Client: The site I'm looking at has an arginine near the start of a helix, just after a proline. It belongs to an ArsR family DNA-binding transcriptional regulator from Cryobacterium, possibly one domain of it, and I have a 70-residue minibinder for it.

Target: MHADAHGAVTYDIVYLLPAVDVVAELANPVRMKIILALRETEMSANHLADIVDGSPRIVARQLARPSAAGIVAERNHGLRVFYCLANEHVADLAINGVLQAQHAVPTEPDTRPSP

Starting binder: SDEDDIIDIAEEIEALAKAKPSEEVVKEVKIDILTLEWYKKRADGETKKFIERNLKKAYALLERLEAALA

This is the structural model for those sequences.
Amino acid sequence: MHADAHGAVTYDIVYLLPAVDVVAELANPVRMKIILALRETEMSANHLADIVDGSPRIVARQLARPSAAGIVAERNHGLRVFYCLANEHVADLAINGVLQAQHAVPTEPDTRPSP
Amino acid sequence: SDEDDIIDIAEEIEALAKAKPSEEVVKEVKIDILTLEWYKKRADGETKKFIERNLKKAYALLERLEAALA
């Protein structure tokens, strides 16, 4: 069991490169949609296929790297394939990305410098 | 296209039939079966017949792979 809590986030390059890889997994609208859908519950490949308006093969392709990286877990029951998030962190990241987009600056365009 | 994807899946099943049995190959065959079943629901005519032939191959392949890995 790993319950390591470092107390503070480190910016050492050894962690920044893996962190960039995690962020990169969200840099795809289809994959982000899948991650957000899995936030609350495990879902089948067929259900996710319907959500992204694609095929189960497309879902599997989109989740291959996240699954290999341990961000998404797979479970088989007979021929049915189910996906869930390994933990809440990637979903929280996706949610914050959406929240940031929703906070698109409403700043009034009257931003010209005063003479 | 859907038809291009269906053809690609058929070719993949043939390639997987020649691959060394492994859990990864089993997983790939299962995804191909799920995808062909998904396409079959919306297919008719010659396309549906092509899908059904390849599903038979894929199910037989899966059975063989699971037996080999047991």

Consultant: That arginine is the target's R57, and the binder faces it with its first two helices. Every structure and binding effect here, however believable, is a prediction and not a measurement. Each design is compared with the baseline, meaning the best design so far.

Client: The binder's D32, in helix 2, only grazes R57. Would D32W bind more weakly than the baseline, or more strongly?

Consultant: Much more weakly, most likely. The model finds no convincing way to dock it. A large ring may not fit here, and the mutation also removes a negative charge near the arginine.

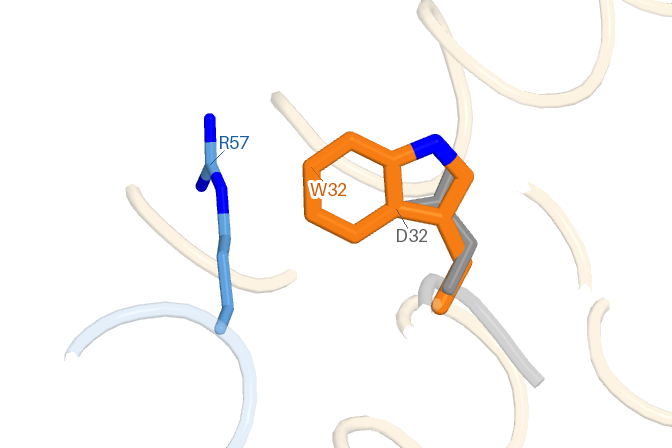
D32W beside the target's R57, with the old side chain gray, the new one orange and target residues blue. Each close-up shows one of several predicted models, with close polar atoms joined by dashes; the text follows the consensus of the predictions, so the two can differ.

Client: I9, in binder helix 1, rests against R57. Would I9D strengthen the grip?

Consultant: No, it is predicted to weaken it, and the bound position becomes uncertain. Arginine has a greasy stem as well as a charged tip, and isoleucine probably covers that stem in a way aspartate cannot.

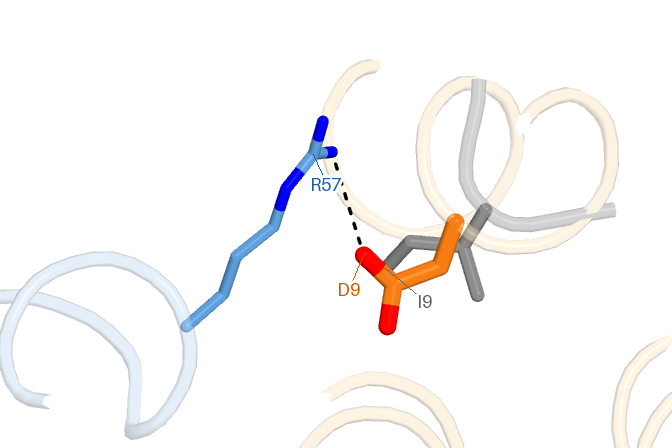
I9D beside the target's R57.

Client: I31, in helix 2, touches the target's R57, A60 and V81. Does I31L weaken or strengthen binding?

Consultant: It strengthens predicted binding and becomes the baseline. L31 keeps R57 and A60 but leaves V81. Elsewhere the binder's Y39 meets S55 and its R42 forms a salt bridge with D50, while its K30 loses a hydrogen bond to the G78 backbone. Leucine's shape may let the helix settle differently.

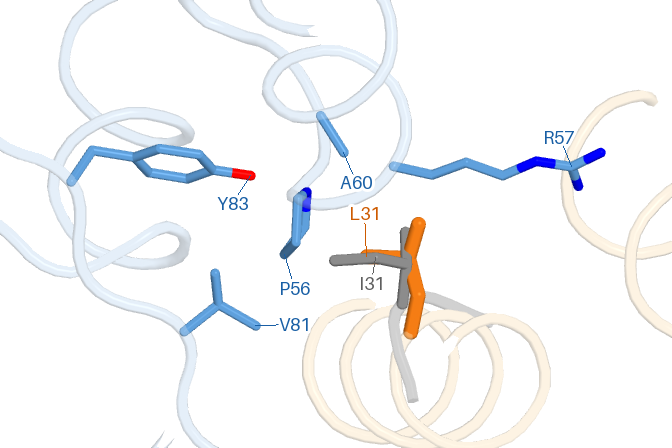
I31L with the target's P56, R57, A60, V81 and Y83.

Client: L34, a turn along that helix, sits against the target's P56. Is L34Y an improvement or a regression?

Consultant: A large predicted regression, with no dependable complex. Leucine offers proline a compact nonpolar surface, and tyrosine may be too long and rigid for the space.

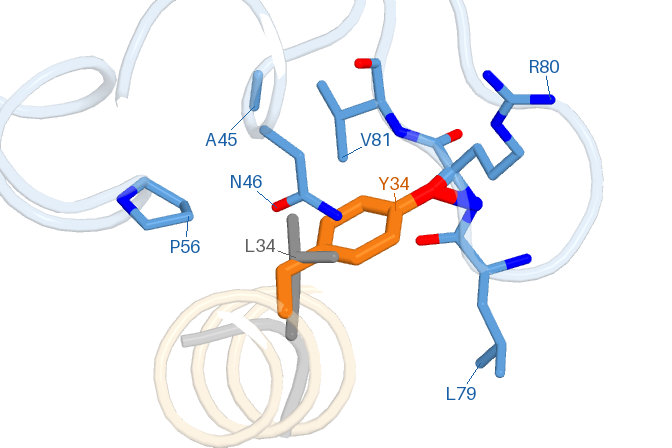
L34Y among the target's A45, N46, P56, L79, R80 and V81.

Client: E12, in helix 1, forms a salt bridge with R57. Does E12R bring stronger binding?

Consultant: No, modelled binding weakens. R12 lies against R57, putting like charges together. The binder's E28 and D32 pick up salt bridges to R57, but D5 and I9 lose their hold on it. Repulsion plausibly disturbs helix 1.

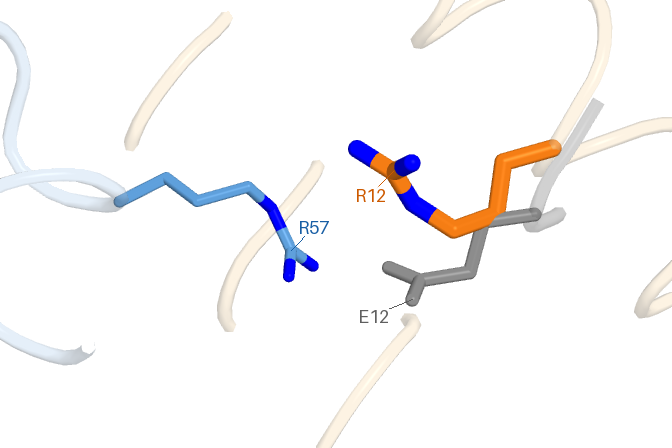
E12R beside the target's R57.

Client: Back to L34, on the target's P56. Can I order L34F without worrying about losing binding?

Consultant: No, binding likely drops sharply, and no reliable docking emerges. Phenylalanine lacks tyrosine's hydroxyl and fares badly too, which points to the ring's bulk or shape.

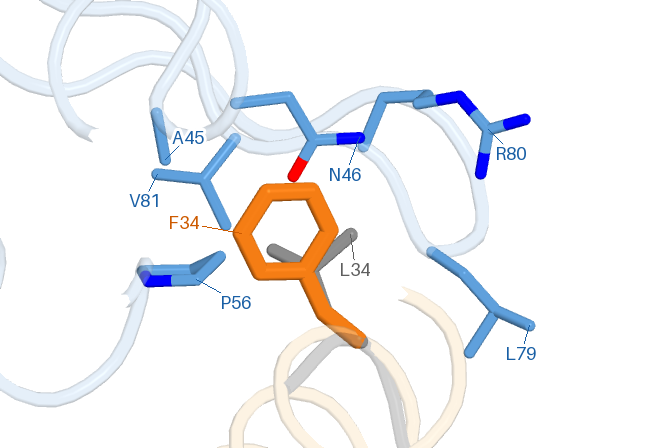
L34F laid onto the earlier design's pose, among the target's A45, N46, P56, L79, R80 and V81.

Client: In helix 2, L34 touches P56 and R42 pairs with D50. W38 covers the target's N46, A49, G54, S55 and P56 and hydrogen-bonds to D50. Would L34W/W38T/R42N bind more weakly or more strongly?

Consultant: Far more weakly, most likely; the model cannot place it with any assurance. It adds a ring at 34, removes a broad contact surface and gives up a salt bridge, so I can't assign the blame to one mutation.

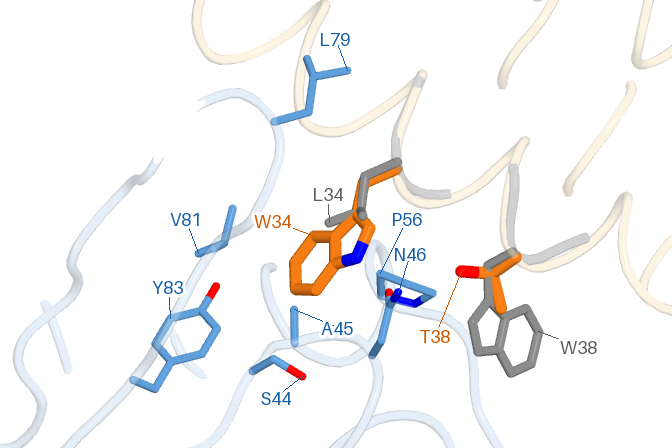
W38T and L34W laid onto the earlier design's pose, near the target's A45, N46, P56, L79 and V81.

Client: T35, in helix 2, leans on R57 and hydrogen-bonds to its backbone. Would T35S strengthen the grip?

Consultant: Yes, predicted binding strengthens, and the baseline now carries I31L/T35S. Serine keeps both interactions. The binder's D5 gains a hydrogen bond to S55, D32 forms a salt bridge with R57, and R42 switches from the target's D50 to D53. Dropping the methyl may allow a closer fit while preserving the hydroxyl.

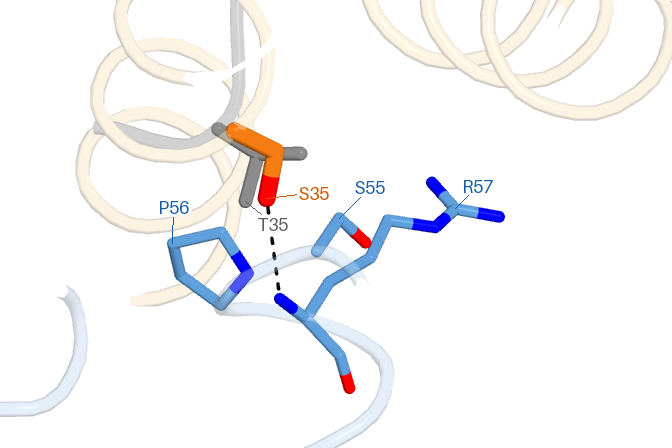
T35S with the target's S55, P56 and R57.

Client: In helix 1, D5 bonds with S55 and R57, while D8 hardly reaches R57. In helix 2, K30 touches the target's L79. Does D5E/D8E/K30E weaken or strengthen binding?

Consultant: It strengthens it in the model, and all three mutations join the baseline. E5 keeps its partners and adds the target's I58, E8 forms salt bridges with R57 and R61, and E30 lies against G78 and L79. Glutamate's longer reach and the added negative charge seem to suit this arginine-bearing surface, though no mutation is tested alone.

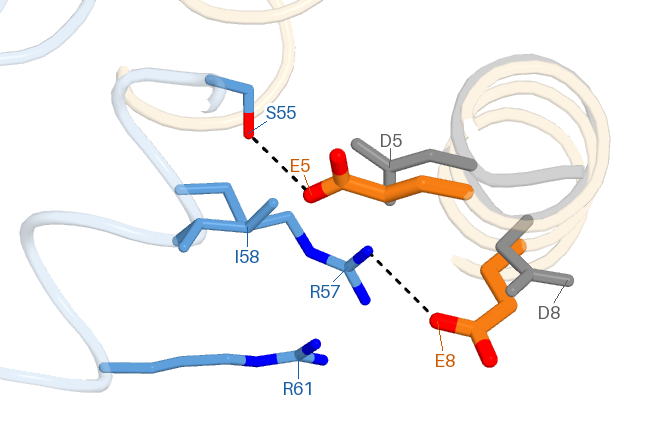
D5E and D8E with the target's S55, R57, I58 and R61.

Client: The binder's L31 now nestles against P56, R57 and A60. Is L31Q an improvement or a regression?

Consultant: A large regression, by prediction. Glutamine hydrogen-bonds to the P56 backbone but gives up the nonpolar contacts. Salt bridges from E5 and D32 to R57, and from E8 to R61, also go. A polar amide seems a poor substitute on this patch.

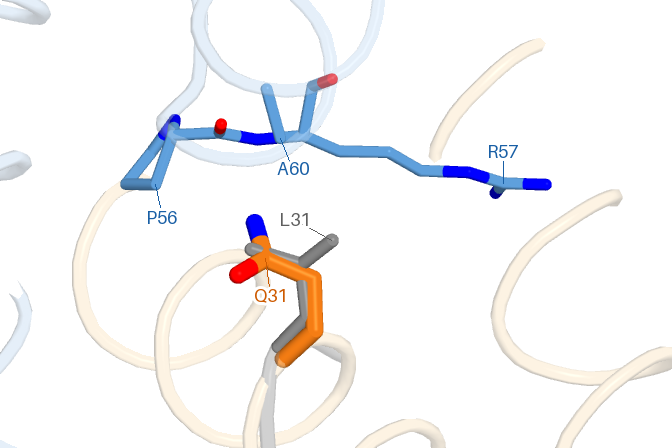
L31Q with the target's P56, R57 and A60.

Client: The binder's E12 pairs with R57, E30 touches G78 and L79, and I33 in helix 2 touches L79. Does E12R/E30D/I33V bring stronger binding?

Consultant: No, computed binding weakens greatly. R12 again crowds R57 with positive charge, and neither D30 nor V33 keeps a steady contact. E28 engages R57, but E5 and E8 lose their salt bridges to it and I9 comes away. E12R is unfavorable alone, and shortening both side chains beside the L79 loop may add to the loss.

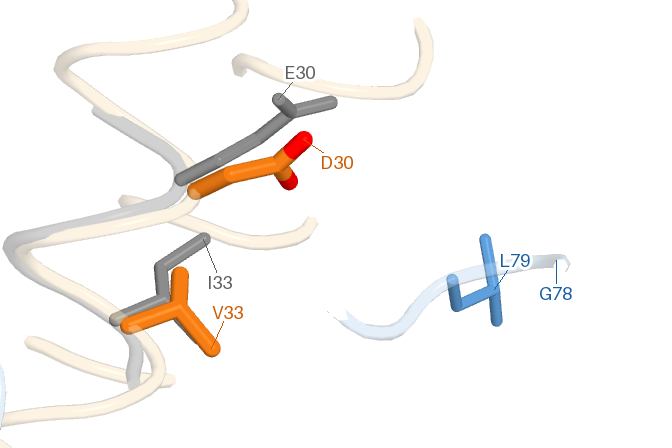
E30D and I33V beside the target's G78 and L79.

Client: The binder's E8 pairs with R57 and R61, L34 touches P56 and V81, and S35 bonds to the R57 backbone. Can I order E8Q/L34Y/S35F without risking binding?

Consultant: No, binding likely falls steeply, with no trustworthy complex. L34Y does that alone in an earlier baseline, so this says little about the others, though losing a charge at 8 and a hydroxyl at 35 could also hurt.

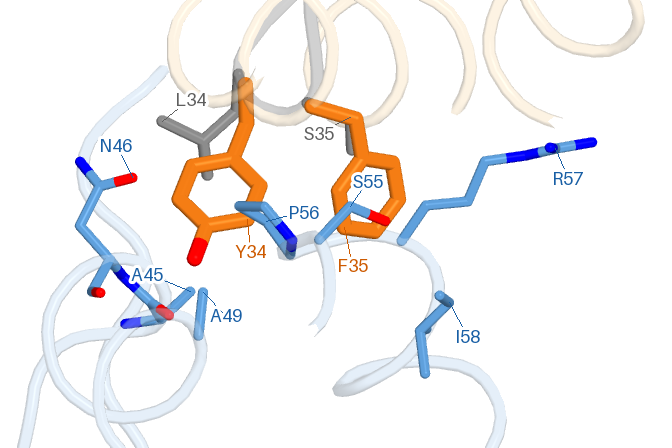
L34Y and S35F laid onto the earlier design's pose, near the target's A45, N46, A49, S55, P56, R57 and I58.

Client: Take E12 again, with its salt bridge to R57. Would E12D bind more weakly or more strongly?

Consultant: Probably neither; the predictions are roughly equal, so E12 stays. The shorter aspartate only brushes R57. That bridge appears dispensable with other acids nearby, which suggests E12R's trouble is more the positive charge it brings.

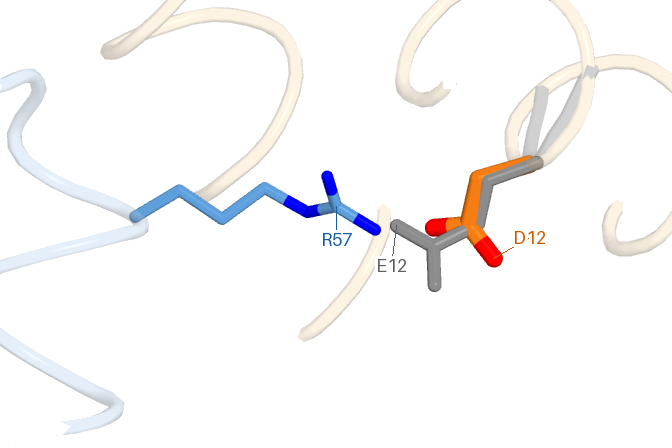
E12D beside the target's R57.

Client: The binder's W38 spreads over A49, D53, G54, S55 and P56 and hydrogen-bonds to D50. Would W38Q strengthen the grip?

Consultant: No, the predicted grip is far weaker, and the model settles on no credible arrangement. Glutamine can donate a hydrogen bond, but it probably cannot replace the broad, flat ring lying over this loop.

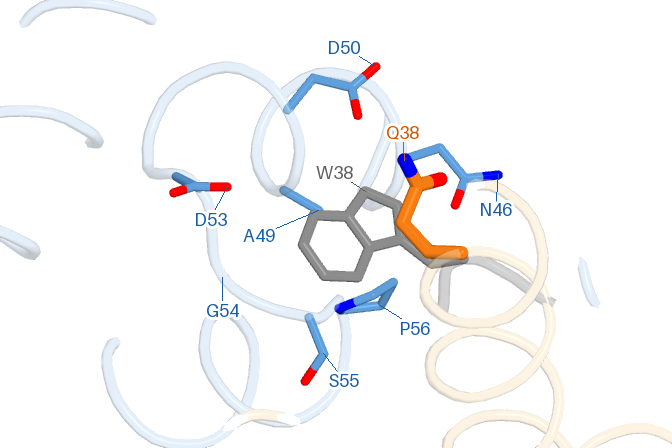
W38Q laid onto the earlier design's pose, with the target's N46, A49, D50, D53, G54, S55 and P56.

Client: I33 touches the target's L79. Does I33V alone weaken or strengthen binding?

Consultant: Neither; predicted binding is steady, and the baseline keeps I33. Valine still reaches L79, so a smaller nonpolar residue seems sufficient. Its lost contact in E12R/E30D/I33V probably depends on the accompanying mutations.

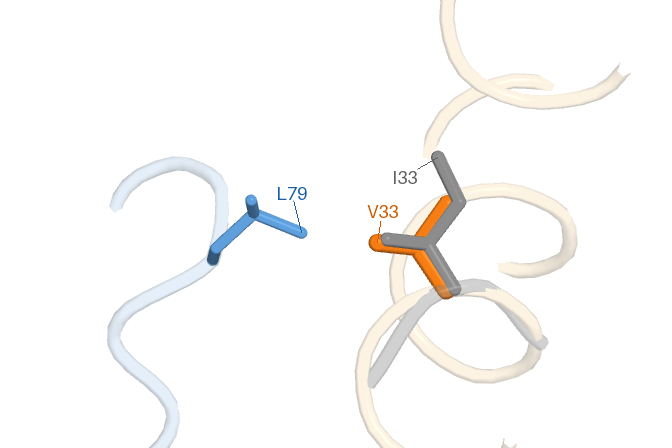
I33V beside the target's L79.

Client: The binder's E5 hydrogen-bonds to S55, pairs with R57 and touches I58. Is E5S an improvement or a regression?

Consultant: A predicted regression. Serine gives up those interactions and only skims R57, presumably lacking both reach and charge. Y59, in binder helix 3, gains contact with L79, evidently without making up the loss.

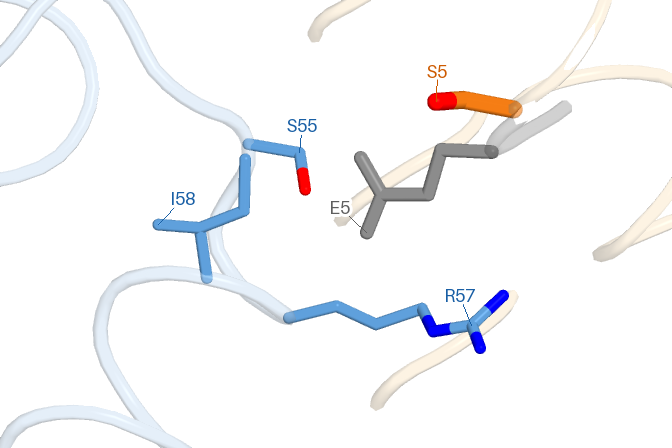
E5S with the target's S55, R57 and I58.

Client: L31 sits against the target's P56, R57 and A60. Does L31V bring stronger binding?

Consultant: No, modelled binding about matches the baseline, which keeps L31. Valine touches only R57 yet does far better than glutamine, so nonpolar character seems to matter most. The contacts don't explain why valine matches leucine when isoleucine trails it in the earlier design.

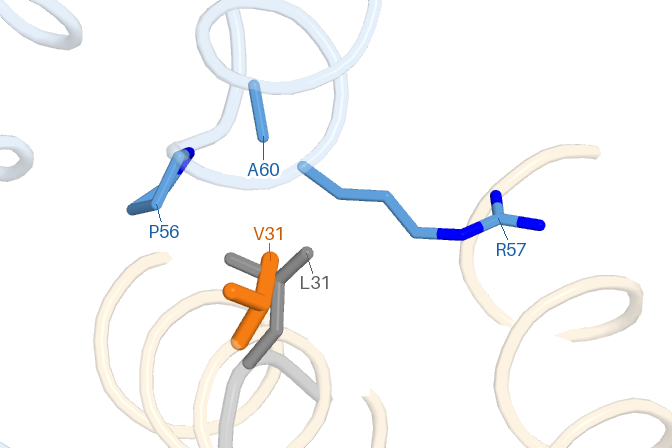
L31V with the target's P56, R57 and A60.

Client: The binder's L34 touches P56 and V81, R42 pairs with D53, and Y59 is just at the edge of L79. Can I order L34K/R42A/Y59L without losing binding?

Consultant: No, a large drop is likely, and the docking is unresolved. Putting a charge on a nonpolar patch and removing a salt bridge are both plausible causes, but this design can't separate them from each other or from Y59L.

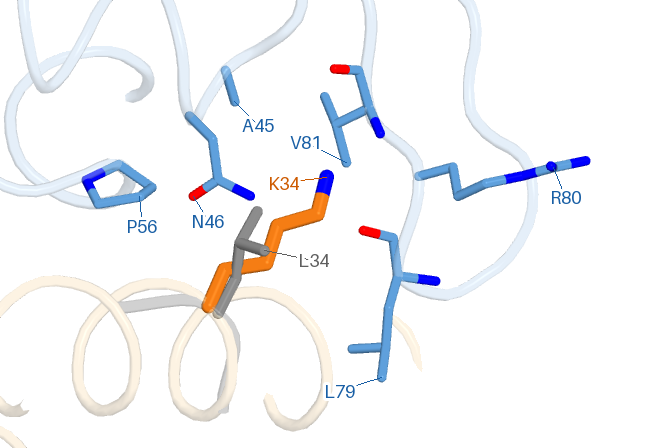
L34K laid onto the earlier design's pose, among the target's A45, N46, P56, L79, R80 and V81.

Client: Which design comes out best overall?

Consultant: The one carrying D5E/D8E/K30E/I31L/T35S. It is predicted to bind far better than the start, and its modelled interface is confident.

Final binder: SDEDEIIEIAEEIEALAKAKPSEEVVKEVELDILSLEWYKKRADGETKKFIERNLKKAYALLERLEAALA

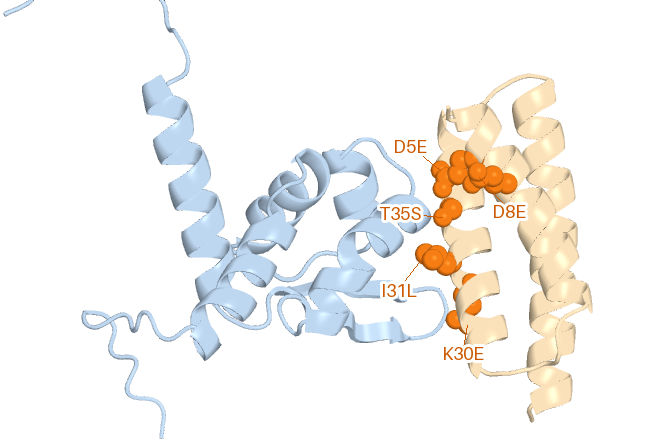
The whole final complex, with the target pale blue, the binder pale orange and side chains that differ from the start as orange spheres.

Client: So what does this target want from a binder?

Consultant: The predictions favor surrounding its R57 with acids at binder positions 5, 8, 12 and 32, with nonpolar residues at 9 and 31 against the arginine itself. Glutamate at 5 and 8 reaches I58 and R61 as well, while 12 accepts either acid. Leucine or valine serves at 31, and a small serine at 35 holds the R57 backbone.

Along helix 2, they favor leucine at 34 against the target's P56 and V81, and tryptophan at 38 across the stretch from A49 to P56. The best design also sets Y39 on S55 and R42 by D53, and meets the L79 loop with E30 and I33, where valine also works at 33.

They argue against arginine at 12, aspartate at 9, glutamine at 31, a short neutral residue at 5, tryptophan at 32, aromatic rings at 34, and trading W38 for a smaller polar side chain.